# Antibody variants against a bacterial putative pterin-4-alpha-carbinolamine dehydratase

One lysine stood out in the largely helical site on this putative pterin-4-alpha-carbinolamine dehydratase: it formed the only salt bridge with the starting antibody Fv. All structures and outcomes described here were computed from models of the interface, and none was measured.

Target sequence: MSEHALSQPAIHLALKHLPSWQYQNNFIVNSYRFKNFVQAFEFMGRVADYAEQQNHHPDWSNCYNKVDISLTTHELGGVSERDFKLATLIEDLYQQYYLTK

Starting Fv: VH: QVQLVQSGAEVKKPGASVKVSCKASGYTLKFSLVHWVRQAPGQGLEWMGYINITTGSTNYHQNFKDRVTMTRDTSISTAYMELSRLRSDDTAVYYCARQDIMEFTSQRYKPWGQGTTVTVSS VL: DIVMSQSPSSLSASVGDRVTITCKSSQSLYDSKVEANMLAWYQQKPGKSPKLLIYWGTNRESGVPDRFSGSGSGTDFTLTISSLQPEDFATYYCQQDYKNYTFGQGTKLEIK

Here is the predicted structure of the unmutated complex.
């Protein structure tokens, strides 16, 4: 587990494996859209399970079928490996269950 | 410091499946990928895909995505690659290689496993 | 896929010779946010896994003799062996990890 905030180059290196995520204002961020509100809320519930397991929680919001997610590690003053662990789990969840084909 | 040790050679008939293992000594919880790369006799290196050891997520090359399955078992620090519906041109040495995705040093590109020879013949 | 083209495909040389091997990618491997050229060079001997020589275009791996050097940027990269030794006869591969992995076809270096 990382004990320090990542440098911007390290953040961008890791983001190459999360192409829908961006680095903005000391956070990594993404927005997800769903078929309807029920799916968006279900997704948030599954993300909440991961967050509790990791003891690491997003700054996020939901508007109808959109979920905006921002991750940082406040006690480290920046983005850390913990944020990338959670972001990767979130992205996998979306791709596996919610990506419209 | 980290070594990757692969399972032994396999001889298979066309139409069968093969599952190759790749065990890490000194496995860590850092974000890393295990890539699978194969090399047919006398040929170059061909990338097959990767699995994220931390999350289990996968990314398969288009040429393999309907025949390959990559999994991992974190309790024994082992990644697996299974290739189904084997044909004679799948005869190759199969390598695993770890990539630490946040690493700026040479550790990003190593280690490689020793390779597993898979021979597909009737 | 990012296509990696190596030249030459094979090469005969003598101990003491200077050898260059080139690698050309179908797109730039420089990532301005990472501030690196995402290109590596490997040596492979028969029956062995690839061994890292050069990473990020120019950085020599620990334990690799200084007769090995990498140069170039963007789309054009070169591996140079300044004075060949008997142990250098092998196949050499370039590899990009800008997006996934792609390898060059390889350059087989043989004794003349």
């Amino acid at each position: 587990m990382s004990e320090h905030a990542l440098s911007q180059p390290a953040i961008h290196l890791a983001l190459k494996h999360l192409p829908s995520w961006q680095y903005q204002n000391n956070f990594i961020v993404n927005s997800y859209r769903f078929k309807n509100f029920v799916q968006a809320f279900e997704f948030m519930g599954r993300v909440a399970d991961y967050a509790e397991q990791q003891n690491h929680h997003p700054d996020w919001s939901n508007c109808y079928n959109k979920v905006d997610i921002s991750l940082t590690t406040h006690e480290l003053g920046g983005v850390s490996e913990r944020d990338f662990k959670l972001a990767t789990l979130i992205e996998d969840l979306y791709q596996q269950y919610y990506l419209t084909k | 410091q980290v070594q990757l040790v692969q399972s032994g050679a396999e001889v298979k008939k066309p139409g069968a499946s093969v599952k190759v293992s790749c065990k890490a000594s000194g496995y860590t919880l850092k974000f890393s990928l295990v890539h699978w790369v194969r090399q047919a006799p006398g040929q170059g290196l061909e990338w097959m895909g990767y699995i994220n050891i931390t999350t289990g997520s996968t990314n398969y090359h288009q040429n393999f995505k309907d025949r390959v399955t990559m999994t991992r078992d974190t309790s024994i620090s082992t990644a697996y690659m299974e290739l189904s519906r084997l044909r004679s041109d799948d005869t190759a040495v199969y390598y695993c290689a770890r990539q630490d995705i946040m690493e700026f040093t040479s550790q990003r590109y190593k280690p490689w496993g020793q390779g597993t020879t898979v021979t597909v013949s009737s | 896929d990012i296509v990696m083209s190596q030249s030459p495909s094979s090469l005969s040389a003598s101990v003491g010779d200077r050898v260059t091997i080139t690698c050309k990618s179908s797109q730039s491997l420089y990532d301005s946010k990472v501030e690196a050229n995402m290109l590596a060079w490997y040596q492979q001997k028969p029956g062995k896994s690839p061994k890292l020589l050069i990473y990020w275009g120019t950085n020599r791996e620990s334990g690799v003799p200084d007769r090995f050097s990498g140069s170039g940027s963007g789309t054009d990269f070169t591996l140079t062996i300044s004075s060949l030794q008997p142990e250098d006869f092998a196949t050499y591969y370039c590899q990009q990890d800008y997006k996934n992995y792609t390898f060059g076809q390889g350059t087989k270096l043989e004794i003349k």

Binder residues carry the prefix VH or VL. Numbering runs sequentially along each chain and follows no antibody scheme. Each variant was made from and compared with the reference, the best design up to that point.

## CDR-H2, CDR-H3 and CDR-L2

Once VH T55L was introduced, the predicted interaction strengthened. In CDR-H2, threonine had rested against target T88 and L89, whereas leucine lay against E91 and D92, further along the helix. The longer side chain probably covered the nonpolar stems of these acidic residues. This variant became the reference.

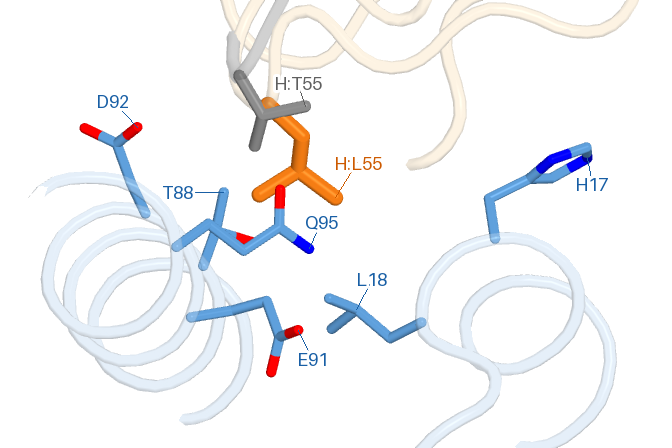
VH T55L, with the old side chain in gray, the new one in orange and target residues, including T88, E91 and D92, in blue. The close-ups each come from a single predicted structure, whose polar contacts are dashed; only those that persist from model to model count as bonds in the text.

Together, VH M102K and VL W56V greatly decreased predicted affinity. The CDR-H3 methionine had contacted target E81 and F84, and the CDR-L2 tryptophan had covered target L13. The variant could not be placed reliably on the target, so lost hydrophobic packing was only a possible cause, and neither mutation could be singled out.

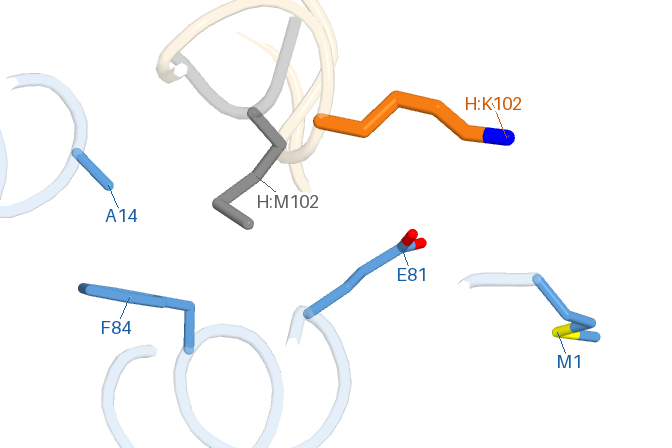
VH M102K with target A14, E81 and F84.

In our computational screen, VH N52H with VH I101L was predicted to strengthen binding greatly. VH H52 kept the asparagine's glancing contact with target H17 and added another with T88, while VH L101 sat against H17 as isoleucine had. Nearby, VH F31 gained target L89 and VH T54 gained target D92, suggesting a closer fit along the helix. Both mutations entered the reference, with their shares of the gain unresolved.

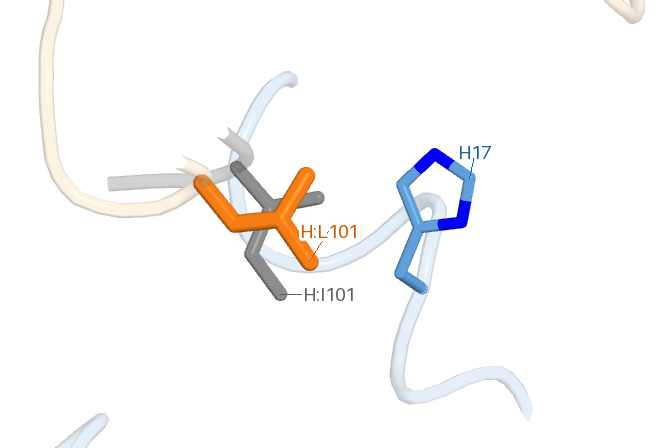
VH I101L with target H17.

With VH H52L in place, the modelled interaction weakened sharply. Leucine pressed on target T88, which histidine had only grazed, but it no longer touched H17, and the neighboring contacts just gained with target L89 and D92 disappeared. Histidine may therefore have helped position the surrounding loops, and it was retained.

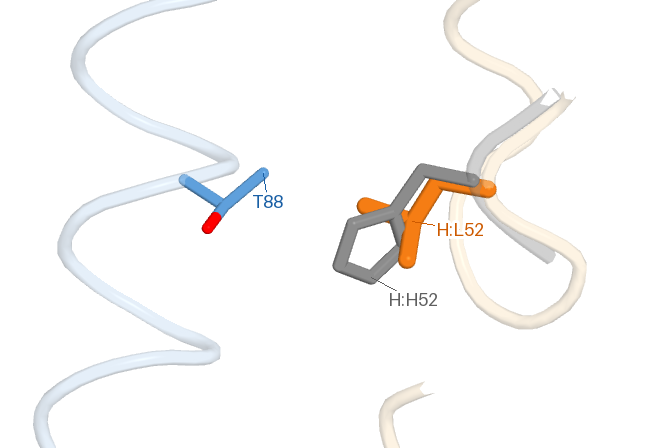
VH H52L with target T88.

Within CDR-H3, VH R108T increased predicted affinity. Arginine had leaned on target L13, while threonine made no lasting contact. VH Q107 took over at L13, and VH F104 moved from target A10 and L13 to E81 and F84, although VH L55 lost a contact with target T88. Removing the long arginine may have let the loop settle more favorably. This variant became the reference.

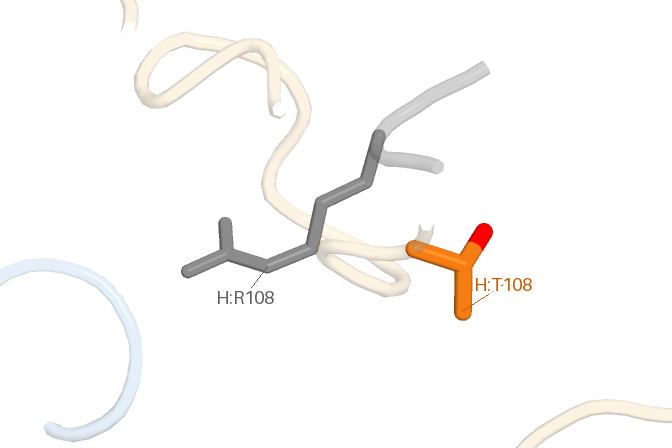
VH R108T, with no target residue near enough to be drawn.

## The light-chain loops and CDR-H3

VL D31Y with VL W56L was predicted to leave binding about the same. In CDR-L1, tyrosine replaced the salt bridge to target K16 with packing, while VL L56 lost the tryptophan's hold on target L13. Target K16 also gained contact with VL M38 and backbone hydrogen bonds from VL D97 and Y98. Gains may have offset losses, and neither mutation was kept.

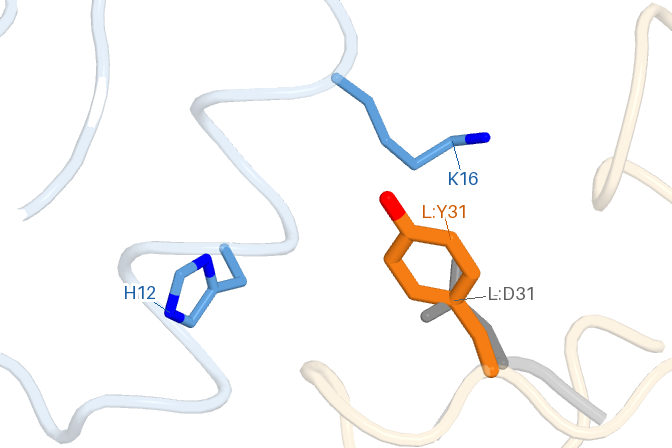
VL D31Y with target H12 and K16.

After VH E103D, the computed interaction persisted essentially unaltered. Both acidic side chains only brushed target L13, so shortening this CDR-H3 residue probably had little to disturb. The reference kept glutamate.

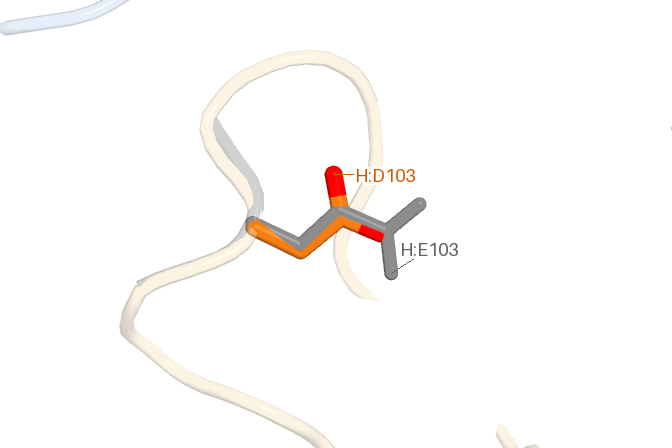
VH E103D, with no target residue close enough to appear.

The combination of VH L101A and VL Y98D decreased expected affinity. Alanine gave up the leucine's packing against target H17, which also lost a hydrogen bond from VL Y101 and gained one from VH Q99. In CDR-L3, aspartate formed a salt bridge with target K16, which tyrosine had scarcely reached, and VH L55 regained target T88. The losses around H17 plausibly outweighed these gains, although the mutations were not tested separately. Both were dropped.

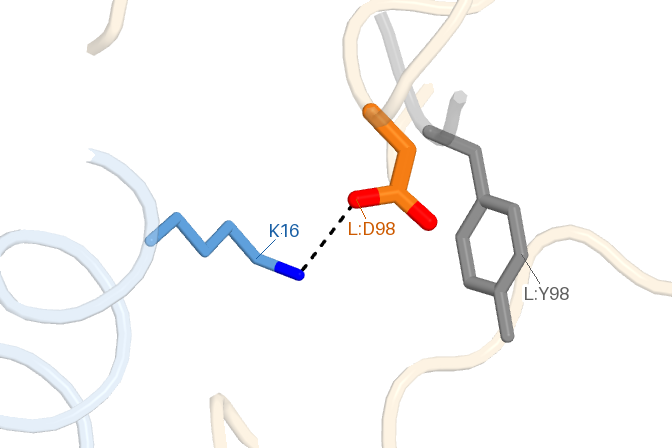
VL Y98D with target K16.

VH M102E was predicted to weaken binding severely. Methionine had nestled against target E81, F84 and K85, whereas glutamate brought a negative charge close to E81, probably causing repulsion. The binder shifted, and among other rearrangements VH F31 left target K85, T88 and L89 for F84.

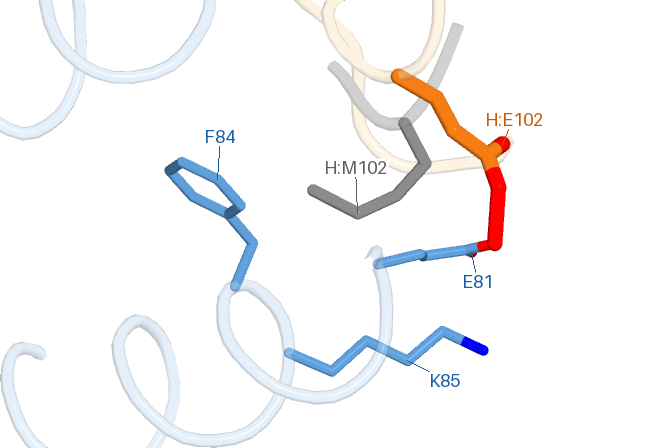
VH M102E with target E81, F84 and K85.

Once VH M102D was introduced instead, the modelled interaction also weakened greatly. Aspartate formed a salt bridge with target K85 but still lay near the like charge of E81. One ion pair apparently could not make up for that repulsion and the loss of methionine's packing. The reference kept methionine.

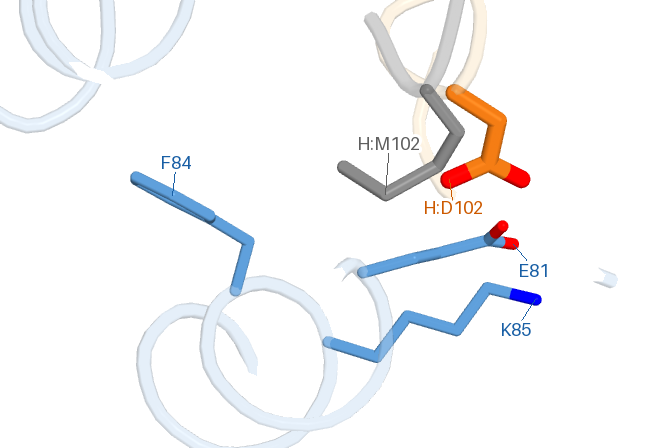
VH M102D with target E81, F84 and K85.

## CDR-L1 and the heavy-chain loops

Within CDR-L1, VL K33L did not appreciably alter predicted affinity. Lysine and leucine both lay against target H12, suggesting that a hydrocarbon segment was enough for this contact. VH L55 also picked up target T88, without evident benefit, and the mutation was not carried forward.

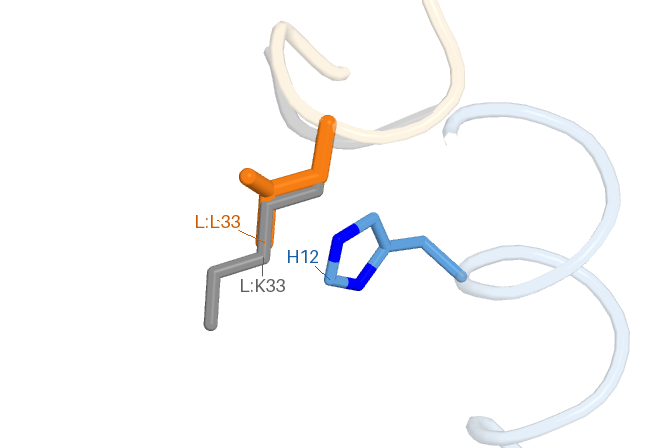
VL K33L with target H12.

In the screen, VH T54I was predicted to leave binding roughly unchanged. Isoleucine met target T88 and D92 just as threonine had, so the hydroxyl at this CDR-H2 position seemed dispensable. Elsewhere, VL Y101 lost its hydrogen bond to target H17. The reference stood.

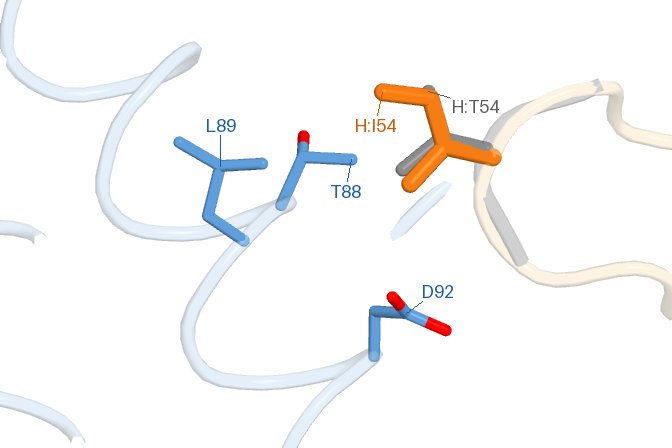
VH T54I with target T88, L89 and D92.

With VH F31R, the computed interaction became far weaker. The CDR-H1 phenylalanine had spanned target K85, T88 and L89, and arginine exchanged that packing for a salt bridge with E81. An ion pair competing with water was probably a poor substitute for the ring's broad nonpolar contact. Phenylalanine was retained.

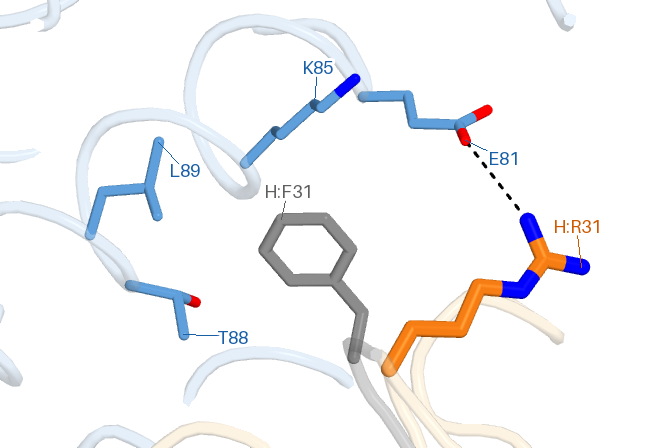
VH F31R with target E81, K85, T88 and L89.

The VL V34I mutation made little difference to expected affinity. Valine had contacted target L13, and the larger isoleucine reached H12 as well. Meanwhile, target K16 lost its salt bridge with VL D31 and gained backbone hydrogen bonds from VL D97 and Y98. These changes seemed to balance, and valine stayed.

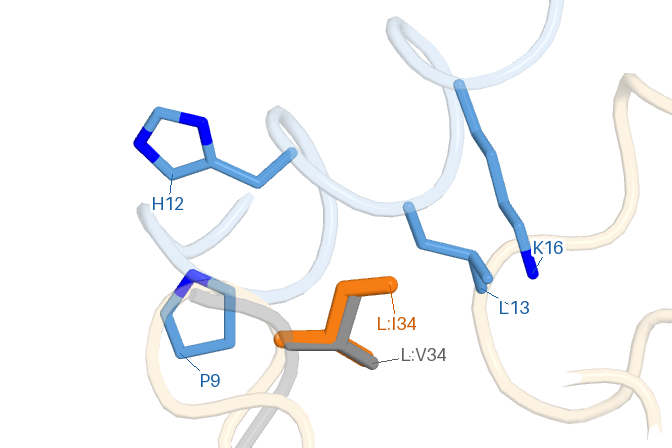
VL V34I with target P9, H12, L13 and K16.

VH T54H with VH M102W was predicted to weaken binding greatly. Threonine had contacted target T88 and D92, and methionine E81, F84 and K85, but the variant yielded no dependable model of the complex. Tryptophan may have been too bulky for the methionine's place, though histidine could also have contributed. Neither was kept.

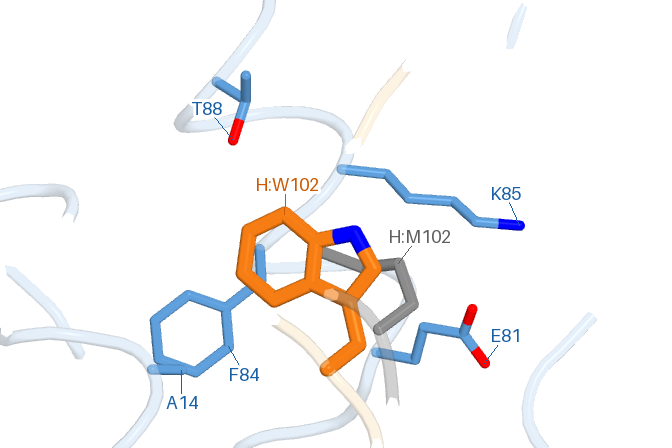
VH M102W with target residues including E81, F84 and K85.

Once VH T54V was introduced, the predicted interaction remained much as before. Valine, close to threonine in shape, preserved the contacts with target T88 and D92, again suggesting no need for the hydroxyl. The reference was unchanged.

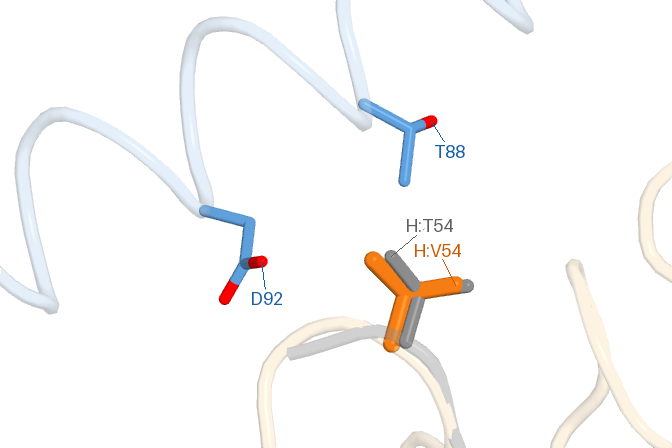
VH T54V with target T88 and D92.

## The whole interface

The best design carried VH N52H, T55L, I101L and R108T, with the starting VL. Its interface was modelled with confidence, and it was predicted to bind far better than the starting Fv.

Final Fv: VH: QVQLVQSGAEVKKPGASVKVSCKASGYTLKFSLVHWVRQAPGQGLEWMGYIHITLGSTNYHQNFKDRVTMTRDTSISTAYMELSRLRSDDTAVYYCARQDLMEFTSQTYKPWGQGTTVTVSS VL: DIVMSQSPSSLSASVGDRVTITCKSSQSLYDSKVEANMLAWYQQKPGKSPKLLIYWGTNRESGVPDRFSGSGSGTDFTLTISSLQPEDFATYYCQQDYKNYTFGQGTKLEIK

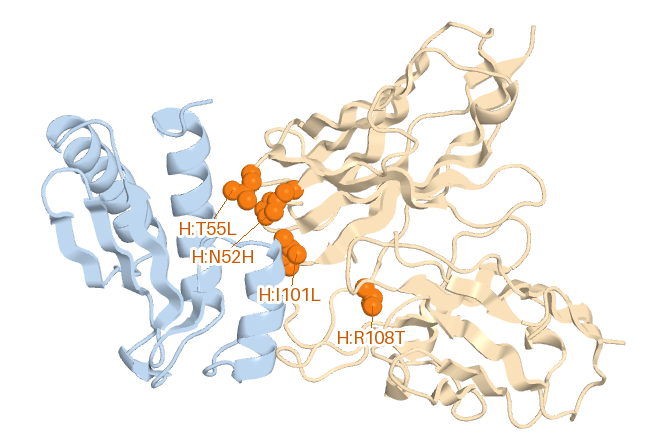
The final complex, with the target in pale blue, the binder in pale orange and the side chains that differ from the start as orange spheres.

The predictions favored nonpolar packing along the target helix from E81 to D92, despite its many charges: an aromatic ring at VH 31, a flexible, uncharged methionine at VH 102 and leucine at VH 55. They also favored histidine over leucine at VH 52, and threonine over arginine at VH 108, which accompanied the move of VH F104 onto target F84. Leucine at VH 101 appeared to suit target H17, although that evidence came only from paired mutations.

VH 54 accepted threonine, valine or isoleucine, and VH 103, VL 33 and VL 34 tolerated the substitutions tried. The salt bridge to target K16 appeared replaceable by other contacts. The predictions argued most clearly against placing an acid at VH 102, beside target E81, and against trading the packing of VH F31 or M102 for a salt bridge.